The target was the MmcQ-like protein from Clostridiaceae.

Target sequence: MSENYRDMIIGHALSKKRAVSSFPFDDTTEVFKVSGRIFMLVNKEEPFEISLKCDPQRAVELRSMFGFIRPGYHLNKKHWITVAVEGSMGIGFYEELIDHSYQQVVNKLTKSEKDELRDTE

Starting binder sequence: QEPPQLTDEEAERLFERFKRVVESDEAEAERILEELRERSGDNDEAIEAYFFALAILRRYRRRRAARQ

Here is the predicted structure of the unmutated complex.
């Protein structure tokens, strides 16, 4: 079950409308974007970790509730969390965090960017 | 109060400076890395510049350690 989580998480992120990914920095960090803006970074080395945008208040709550959730690794600590994906939670937990990050990014797109996103359904 | 968020141009200038000093002045390289991280805010150019710089520094440090 936990062996599939990497593929399921990456697949879920890429299923989001106009989501794309690449390895812009090196061969270990995969960066996921929508409308040119980052919504997820994946550390592909062990342990498998994902970094996501998060509402600042929710980020505080998540870190207080879960030891595998930390402030964004090498990211702005207020707006980003880093989640160790160790299989202790069901896949839906991680999918919901990905959806939250995607929505945080989409909410802050310019009107032009939002219009472009809508038009490519 | 937090310093103003970096513009794209500012992030680009910091990254170019980082590349010039990473192997010759590691303290300045680290200072630039921290400035990129602290001042990135919502500016993806600054976030990307940070991760490019971090990858470069890590590669340099690995090469240096391997020579020892």
């Amino acid at each position: 079950m936990s062996e599939n989580y990497r593929d399921m998480i990456i697949g879920h992120a890429l299923s989001k409308k106009r989501a794309v990914s690449s390895f812009p920095f090196d061969d270990t960090t995969e960066v996921f974007k929508v409308s040119g803006r980052i919504f997820m970074l994946v550390n592909k080395e062990e342990p498998f970790e994902i970094s996501l945008k998060c509402d600042p208040q929710r980020a505080v709550e998540l870190r207080s509730m879960f030891g595998f959730i930390r402030p964004g690794y090498h990211l702005n600590k207020k707006h980003w969390i880093t989640v160790a994906v160790e299989g202790s939670m069901g896949i839906g937990f991680y999918e919901e965090l990905i959806d939250h990050s995607y929505q945080q990014v989409v909410n802050k797109l310019t009107k032009s960017e939002k219009d472009e996103l809508r038009d490519t359904e | 109060q937090e310093p103003p968020q970096l513009t794209d141009e500012e992030a680009e200038r910091l990254f170019e400076r980082f590349k010039r000093v990473v192997e010759s002045d590691e303290a300045e390289a680290e200072r630039i890395l921290e400035e990129l991280r602290e001042r990135s805010g919502d500016n993806d150019e600054a976030i990307e510049a940070y991760f490019f710089a971090l990858a470069i520094l890590r590669r340099y440090r690995r090469r240096r350690a391997a020579r020892q």

All structures and binding outcomes described here were predicted by computation, and none was measured.

## Variant 1: positions 47, 51 and 58

I47->L, F51->M and R58->I, all in binder helix 3, were predicted to weaken binding. I47 had packed against target L75 and W80, and F51 against target F25, L41, H74 and L75, while R58 only grazed the surface. No reliable complex was predicted. Losing the well-surrounded F51 ring was a plausible cause, although the changes were not separated.

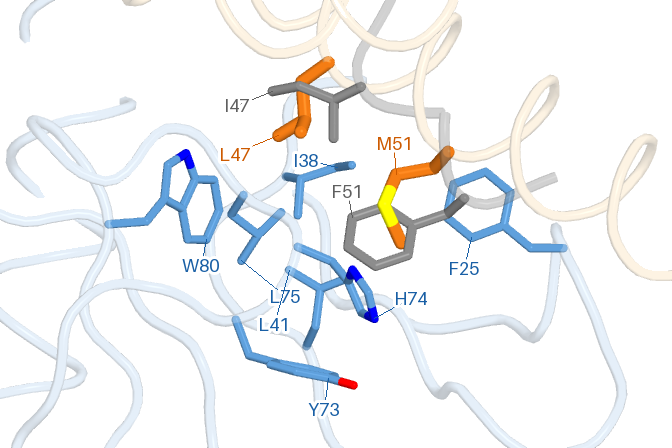
F51->M and I47->L near target F25, L41, H74, L75 and W80, with old side chains gray, new ones orange and target residues blue. Each close-up shows one of several predicted models, with close polar atoms joined by dashes; the description keeps to bonds found in a majority of the models.

## Variant 2: positions 48 and 50

With E48->W and Y50->Q, the design was expected to be a weaker binder. E48 had formed a salt bridge with target K33, and Y50 had packed against and hydrogen-bonded to target H74. The variant's placement was uncertain, but tryptophan cannot form that salt bridge and glutamine has no ring to lay against histidine.

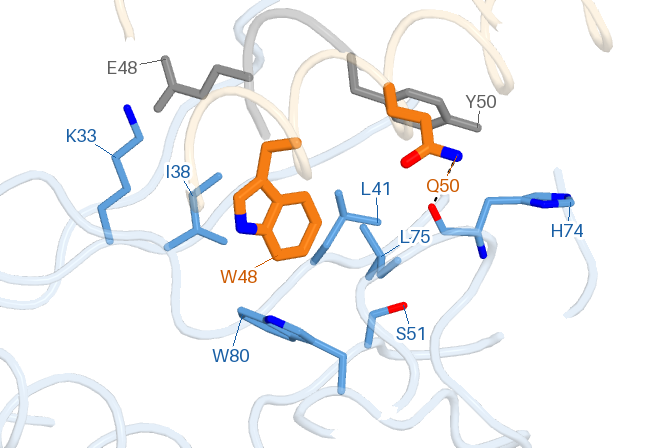
E48->W and Y50->Q near target K33, I38 and H74.

## Variant 3: positions 48 and 54

E48->Y with L54->I left predicted binding about the same. Y48 replaced the salt bridge to target K33 with a hydrogen bond, kept the packing on target F25 and I38, and reached P24. I54 lost leucine's contact with target H74. The effects may have offset each other, and neither change was kept.

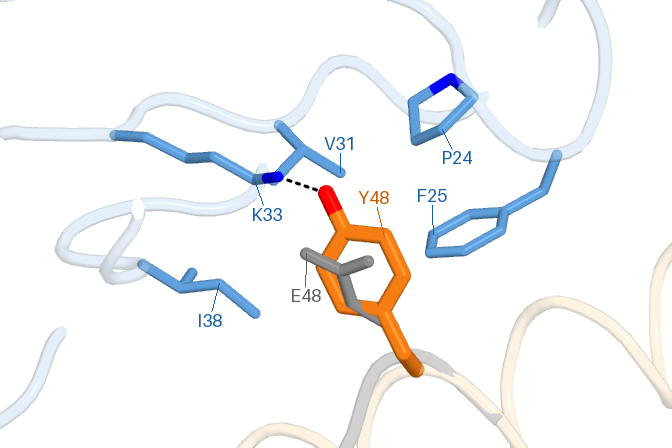
E48->Y near target P24, F25, K33 and I38.

## Variant 4: positions 52, 53 and 56

F52->Y, A53->G and I56->R in helix 3 made little predicted difference. Tyrosine packed against target P24 and F25 as phenylalanine had, and the other positions had no stable target contact before or after. The starting sequence remained the working design.

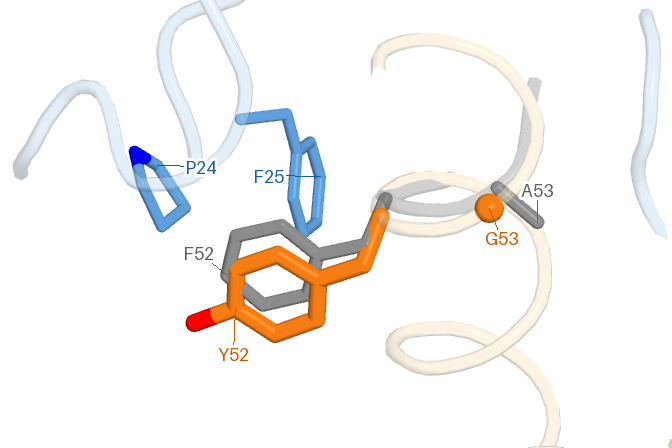
F52->Y and A53->G, with target P24 and F25.

## Variant 5: positions 42 and 47

D42->W and I47->V were predicted to strengthen binding. D42, in the loop before helix 3, had only brushed target K53 and K108. Tryptophan packed against both, as well as target H79, Q104 and V105, and hydrogen-bonded to H79. The smaller V47 kept target L75 and exchanged W80 for I38. A broad ring lying against the lysines' hydrocarbon stems probably helped, although neither change was tested alone. Both entered the working design.

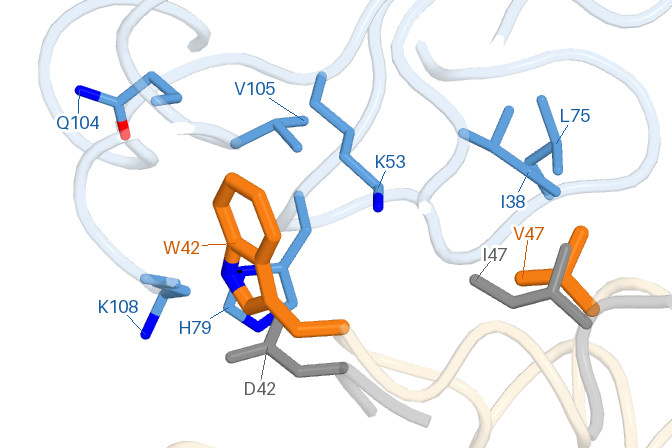
D42->W and I47->V near target I38, K53, L75, H79, Q104, V105 and K108.

## Variant 6: position 37

R37->L, in binder helix 2, gave a predicted gain. The arginine had packed against target H74 and L75 but placed its positive charge near target K77. Leucine kept the packing without that repulsion, which likely contributed, even though binder E38 lost a backbone hydrogen bond to target N76. L37 was carried forward.

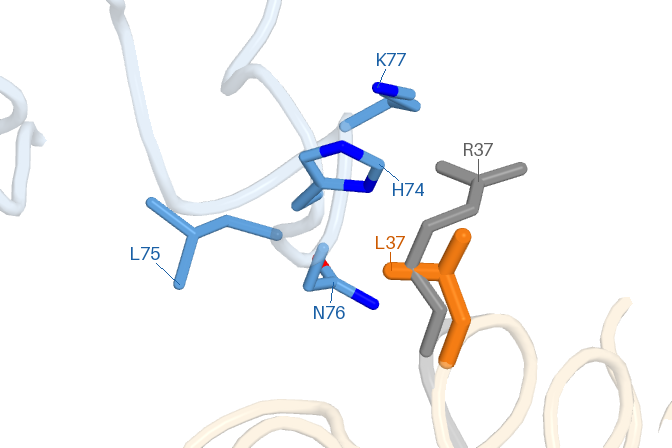
R37->L near target H74, L75, N76 and K77.

## Variant 7: positions 41, 51 and 54

G41->T, F51->Y and L54->V produced a large predicted loss. Binder G41 had lightly touched target N76, H79 and W80, and L54 had grazed target H74. The variant could not be placed reliably. A hydroxyl may have fitted poorly in the largely nonpolar site of F51, or branched threonine may have strained the loop.

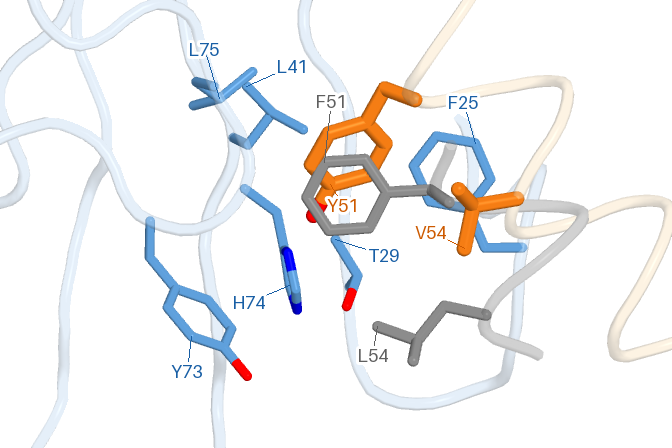
F51->Y and L54->V near target F25, L41, H74 and L75.

## Variant 8: position 41

G41->N left predicted binding essentially unchanged. Where glycine had made little contact, asparagine hydrogen-bonded to target N76, packed on H79 and formed a backbone hydrogen bond with W80. Neighboring binder W42, however, lost its hydrogen bond to target H79 and its packing on V105. The added contacts brought no net benefit, and the working design kept glycine.

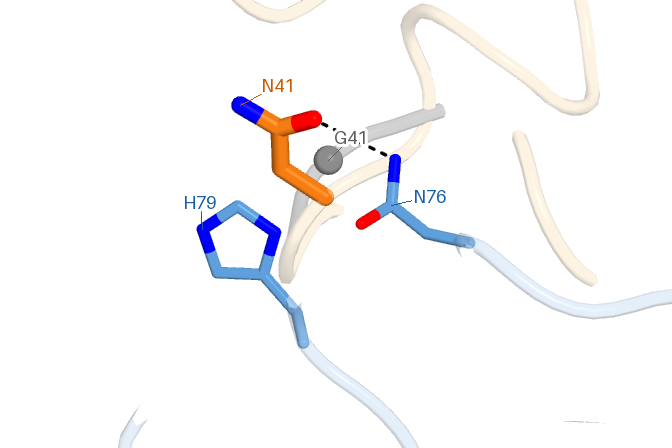
G41->N near target N76 and H79.

## Variant 9: positions 10, 42 and 52

The variant carrying E10->Q, W42->D and F52->R was predicted to bind more weakly. D42 formed a salt bridge with target K108, but retained only H79 from tryptophan's broad packing. R52 kept target F25 and lost P24, while position 10 stayed off the interface. The salt bridge apparently could not make up for the lost aromatic surfaces.

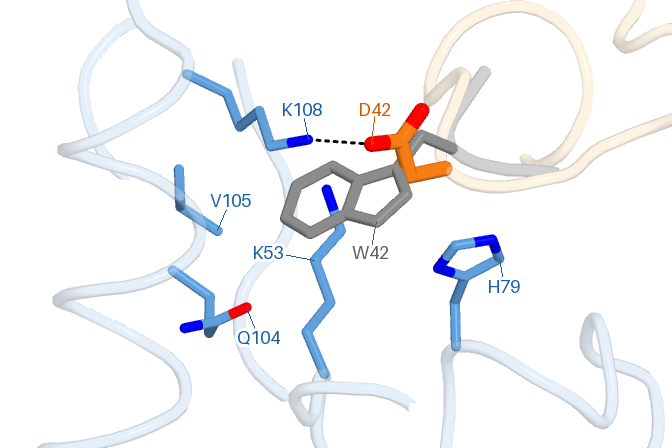
W42->D near target K53, H79, Q104, V105 and K108.

## Variant 10: positions 5 and 52

Q5->R and F52->Y were predicted to diminish binding. Unlike the glutamine, R5 reached the target, hydrogen-bonding to H79. Y52 kept its packing on target P24 and F25 and added a hydrogen bond to the P24 backbone. Binder V47 lost contact with target L75, but the contacts did not clearly explain the outcome.

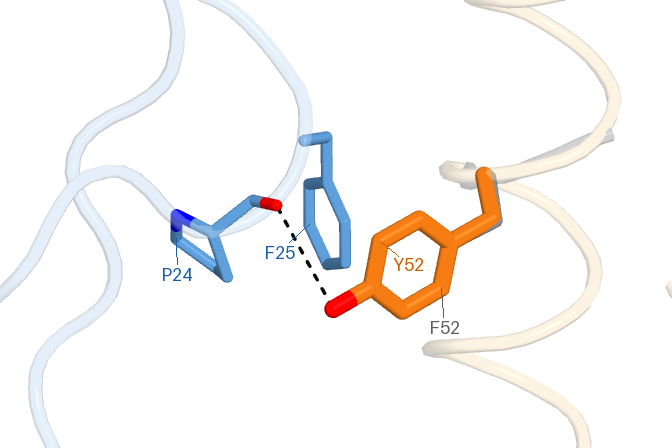
F52->Y near target P24 and F25.

## Variant 11: position 54

L54->S resulted in a predicted loss. Leucine had touched target H74 only lightly, and serine made no lasting contact. Leucine may have shielded the interface edge or supported helix 3, roles that suit a small polar residue poorly.

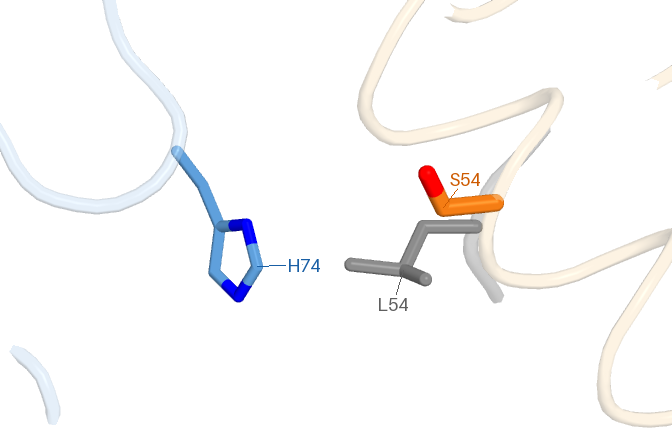
L54->S near target H74.

## Variant 12: positions 18 and 40

With F18->V and S40->M, the design was predicted to bind more tightly. In the binder loop, S40 had scarcely reached target N76, whereas the longer, nonpolar methionine packed against both L75 and N76. This was the likelier source of the gain, since position 18 in helix 1 stayed away from the target, but it was not isolated. Both changes joined the working design, although W42 no longer packed on target V105.

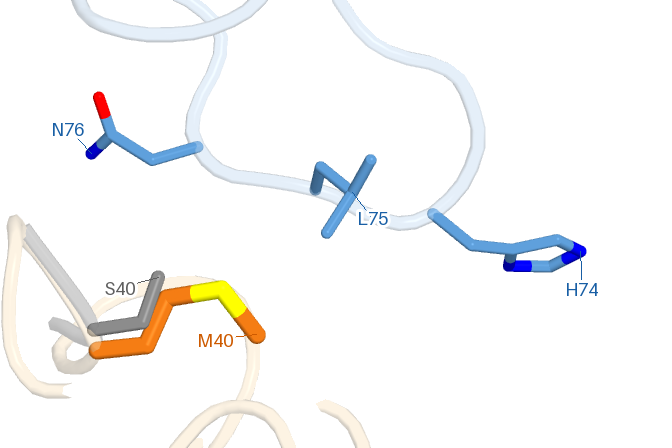
S40->M near target H74, L75 and N76.

## Variant 13: positions 42 and 52

W42->L with F52->Y was expected to make a much weaker binder. W42 had spanned target K53, H79, Q104 and K108, and F52 had rested on target P24 and F25. No dependable binding arrangement emerged. Because Y52 had been tolerated in variant 4, suspicion fell mainly on leucine, which offers less surface than tryptophan.

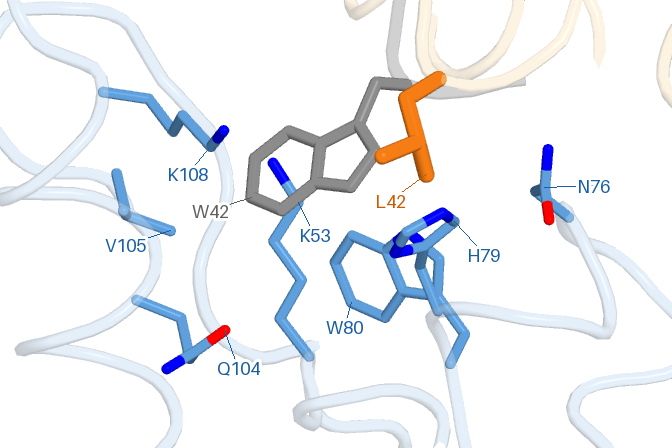
W42->L near target K53, H79, Q104 and K108.

## Variant 14: positions 12, 36 and 52

E12->R, L36->I and F52->Y were predicted to boost binding. Positions 12 and 36, in helices 1 and 2, had no persistent target contact before or after, and Y52 kept target F25 while losing P24. The contacts did not explain the gain, and the mixed history of Y52 gave no grounds to credit it. All three changes passed into the working design.

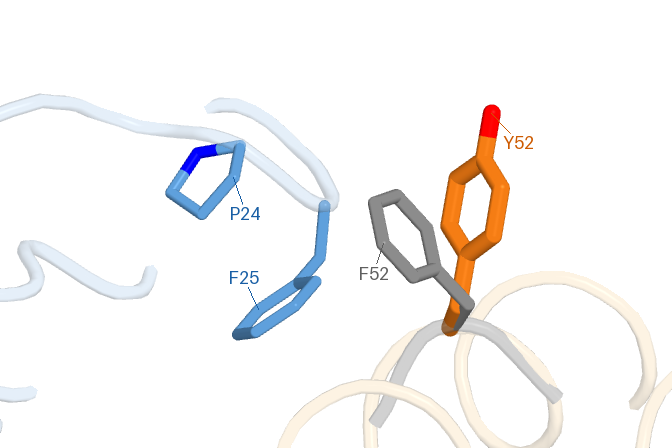
F52->Y near target P24 and F25.

## Variant 15: position 37

L37->M was predicted to weaken binding sharply. Methionine packed against target H74 and L75 just as leucine had, and binder E38, G41 and W42 even gained contacts. The loss was therefore not evident from the contacts, though leucine's compact, branched shape may have fitted better.

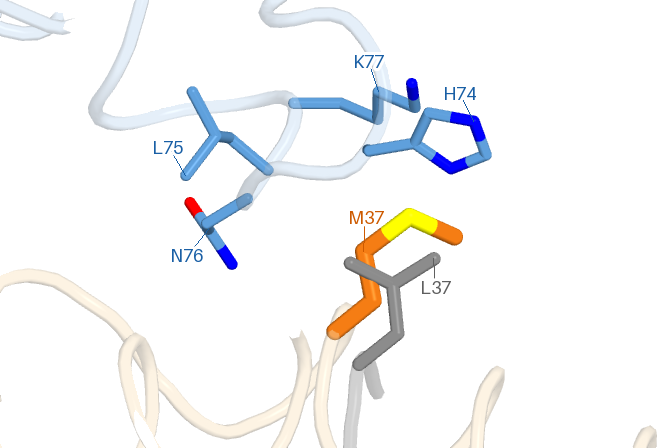
L37->M near target H74, L75, N76 and K77.

## Variant 16: positions 44 and 47

D44->K and V47->W in helix 3 led to a large predicted loss. D44 had hydrogen-bonded to the backbone of target I38 and formed a salt bridge with target K53, while V47 had fitted against target I38 and L75. The new complex was uncertain. Lysine would put like charges together, and tryptophan probably crowded valine's site.

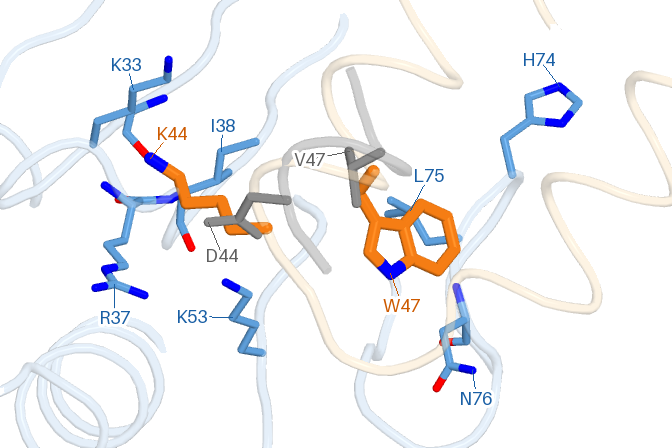
V47->W and D44->K laid onto the earlier design's pose, near target K33, I38, K53 and L75.

## Variant 17: positions 40 and 51

M40->Y and F51->I were predicted to diminish binding greatly, and no trustworthy complex was obtained. Rigid tyrosine may not have followed methionine's path along target L75 and N76, and isoleucine may have underfilled the site between target F25, L41, H74 and L75. Every replacement of F51 had accompanied a predicted loss, though always alongside other changes.

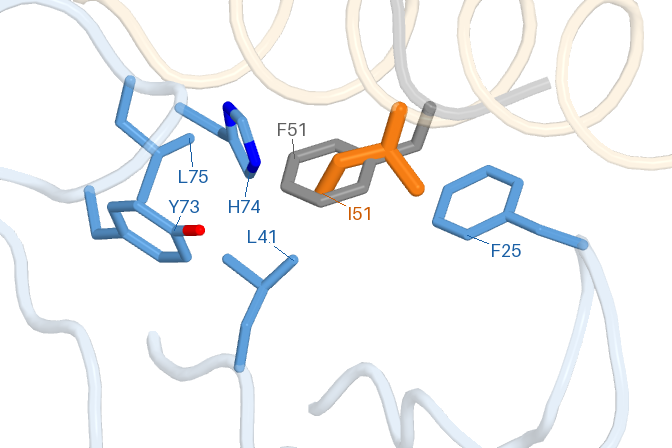
F51->I laid onto the earlier design's pose, near target F25, L41, H74 and L75.

## Final design and target preferences

Variant 14 was the best design overall. It carried E12->R, F18->V, L36->I, R37->L, S40->M, D42->W, I47->V and F52->Y, had a confidently modelled interface, and was expected to be a much stronger binder than the starting design.

Final binder sequence: QEPPQLTDEEARRLFERVKRVVESDEAEAERILEEILERMGWNDEAVEAYFYALAILRRYRRRRAARQ

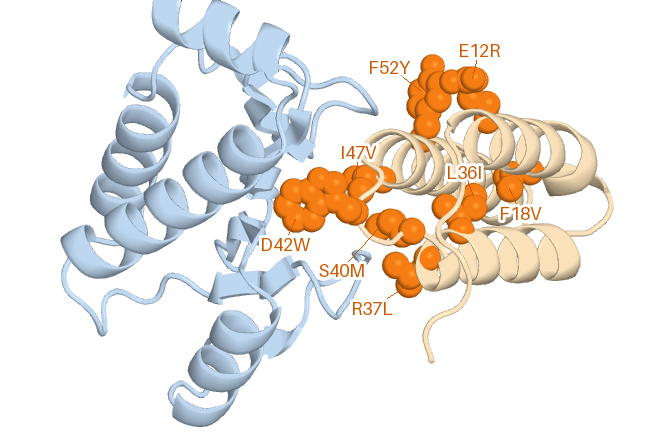
The final complex, with the target pale blue, the binder pale orange and side chains that differ from the start as orange spheres.

The predictions favored mainly nonpolar packing around the target's H74–L75 loop. Binder F51 sat at the center, against target F25, L41, H74 and L75. Around it, the preferred residues were leucine at 37 and 54, flexible methionine at 40, small valine at 47, and tyrosine at 50, hydrogen-bonded to target H74. Tryptophan at 42 covered a second patch at target K53, H79, Q104 and K108, and either phenylalanine or tyrosine at 52 could rest on target F25. Acidic D44 and E48 paired with target K53 and K33, although tyrosine appeared tolerable at 48.

Single changes argued against arginine or methionine at 37 and serine at 54. Combined changes argued, less directly, against replacing F51, shrinking W42, enlarging V47 or placing a positive charge at 44. Extra hydrogen bonds or salt bridges did not by themselves ensure a predicted gain, particularly where existing packing was lost.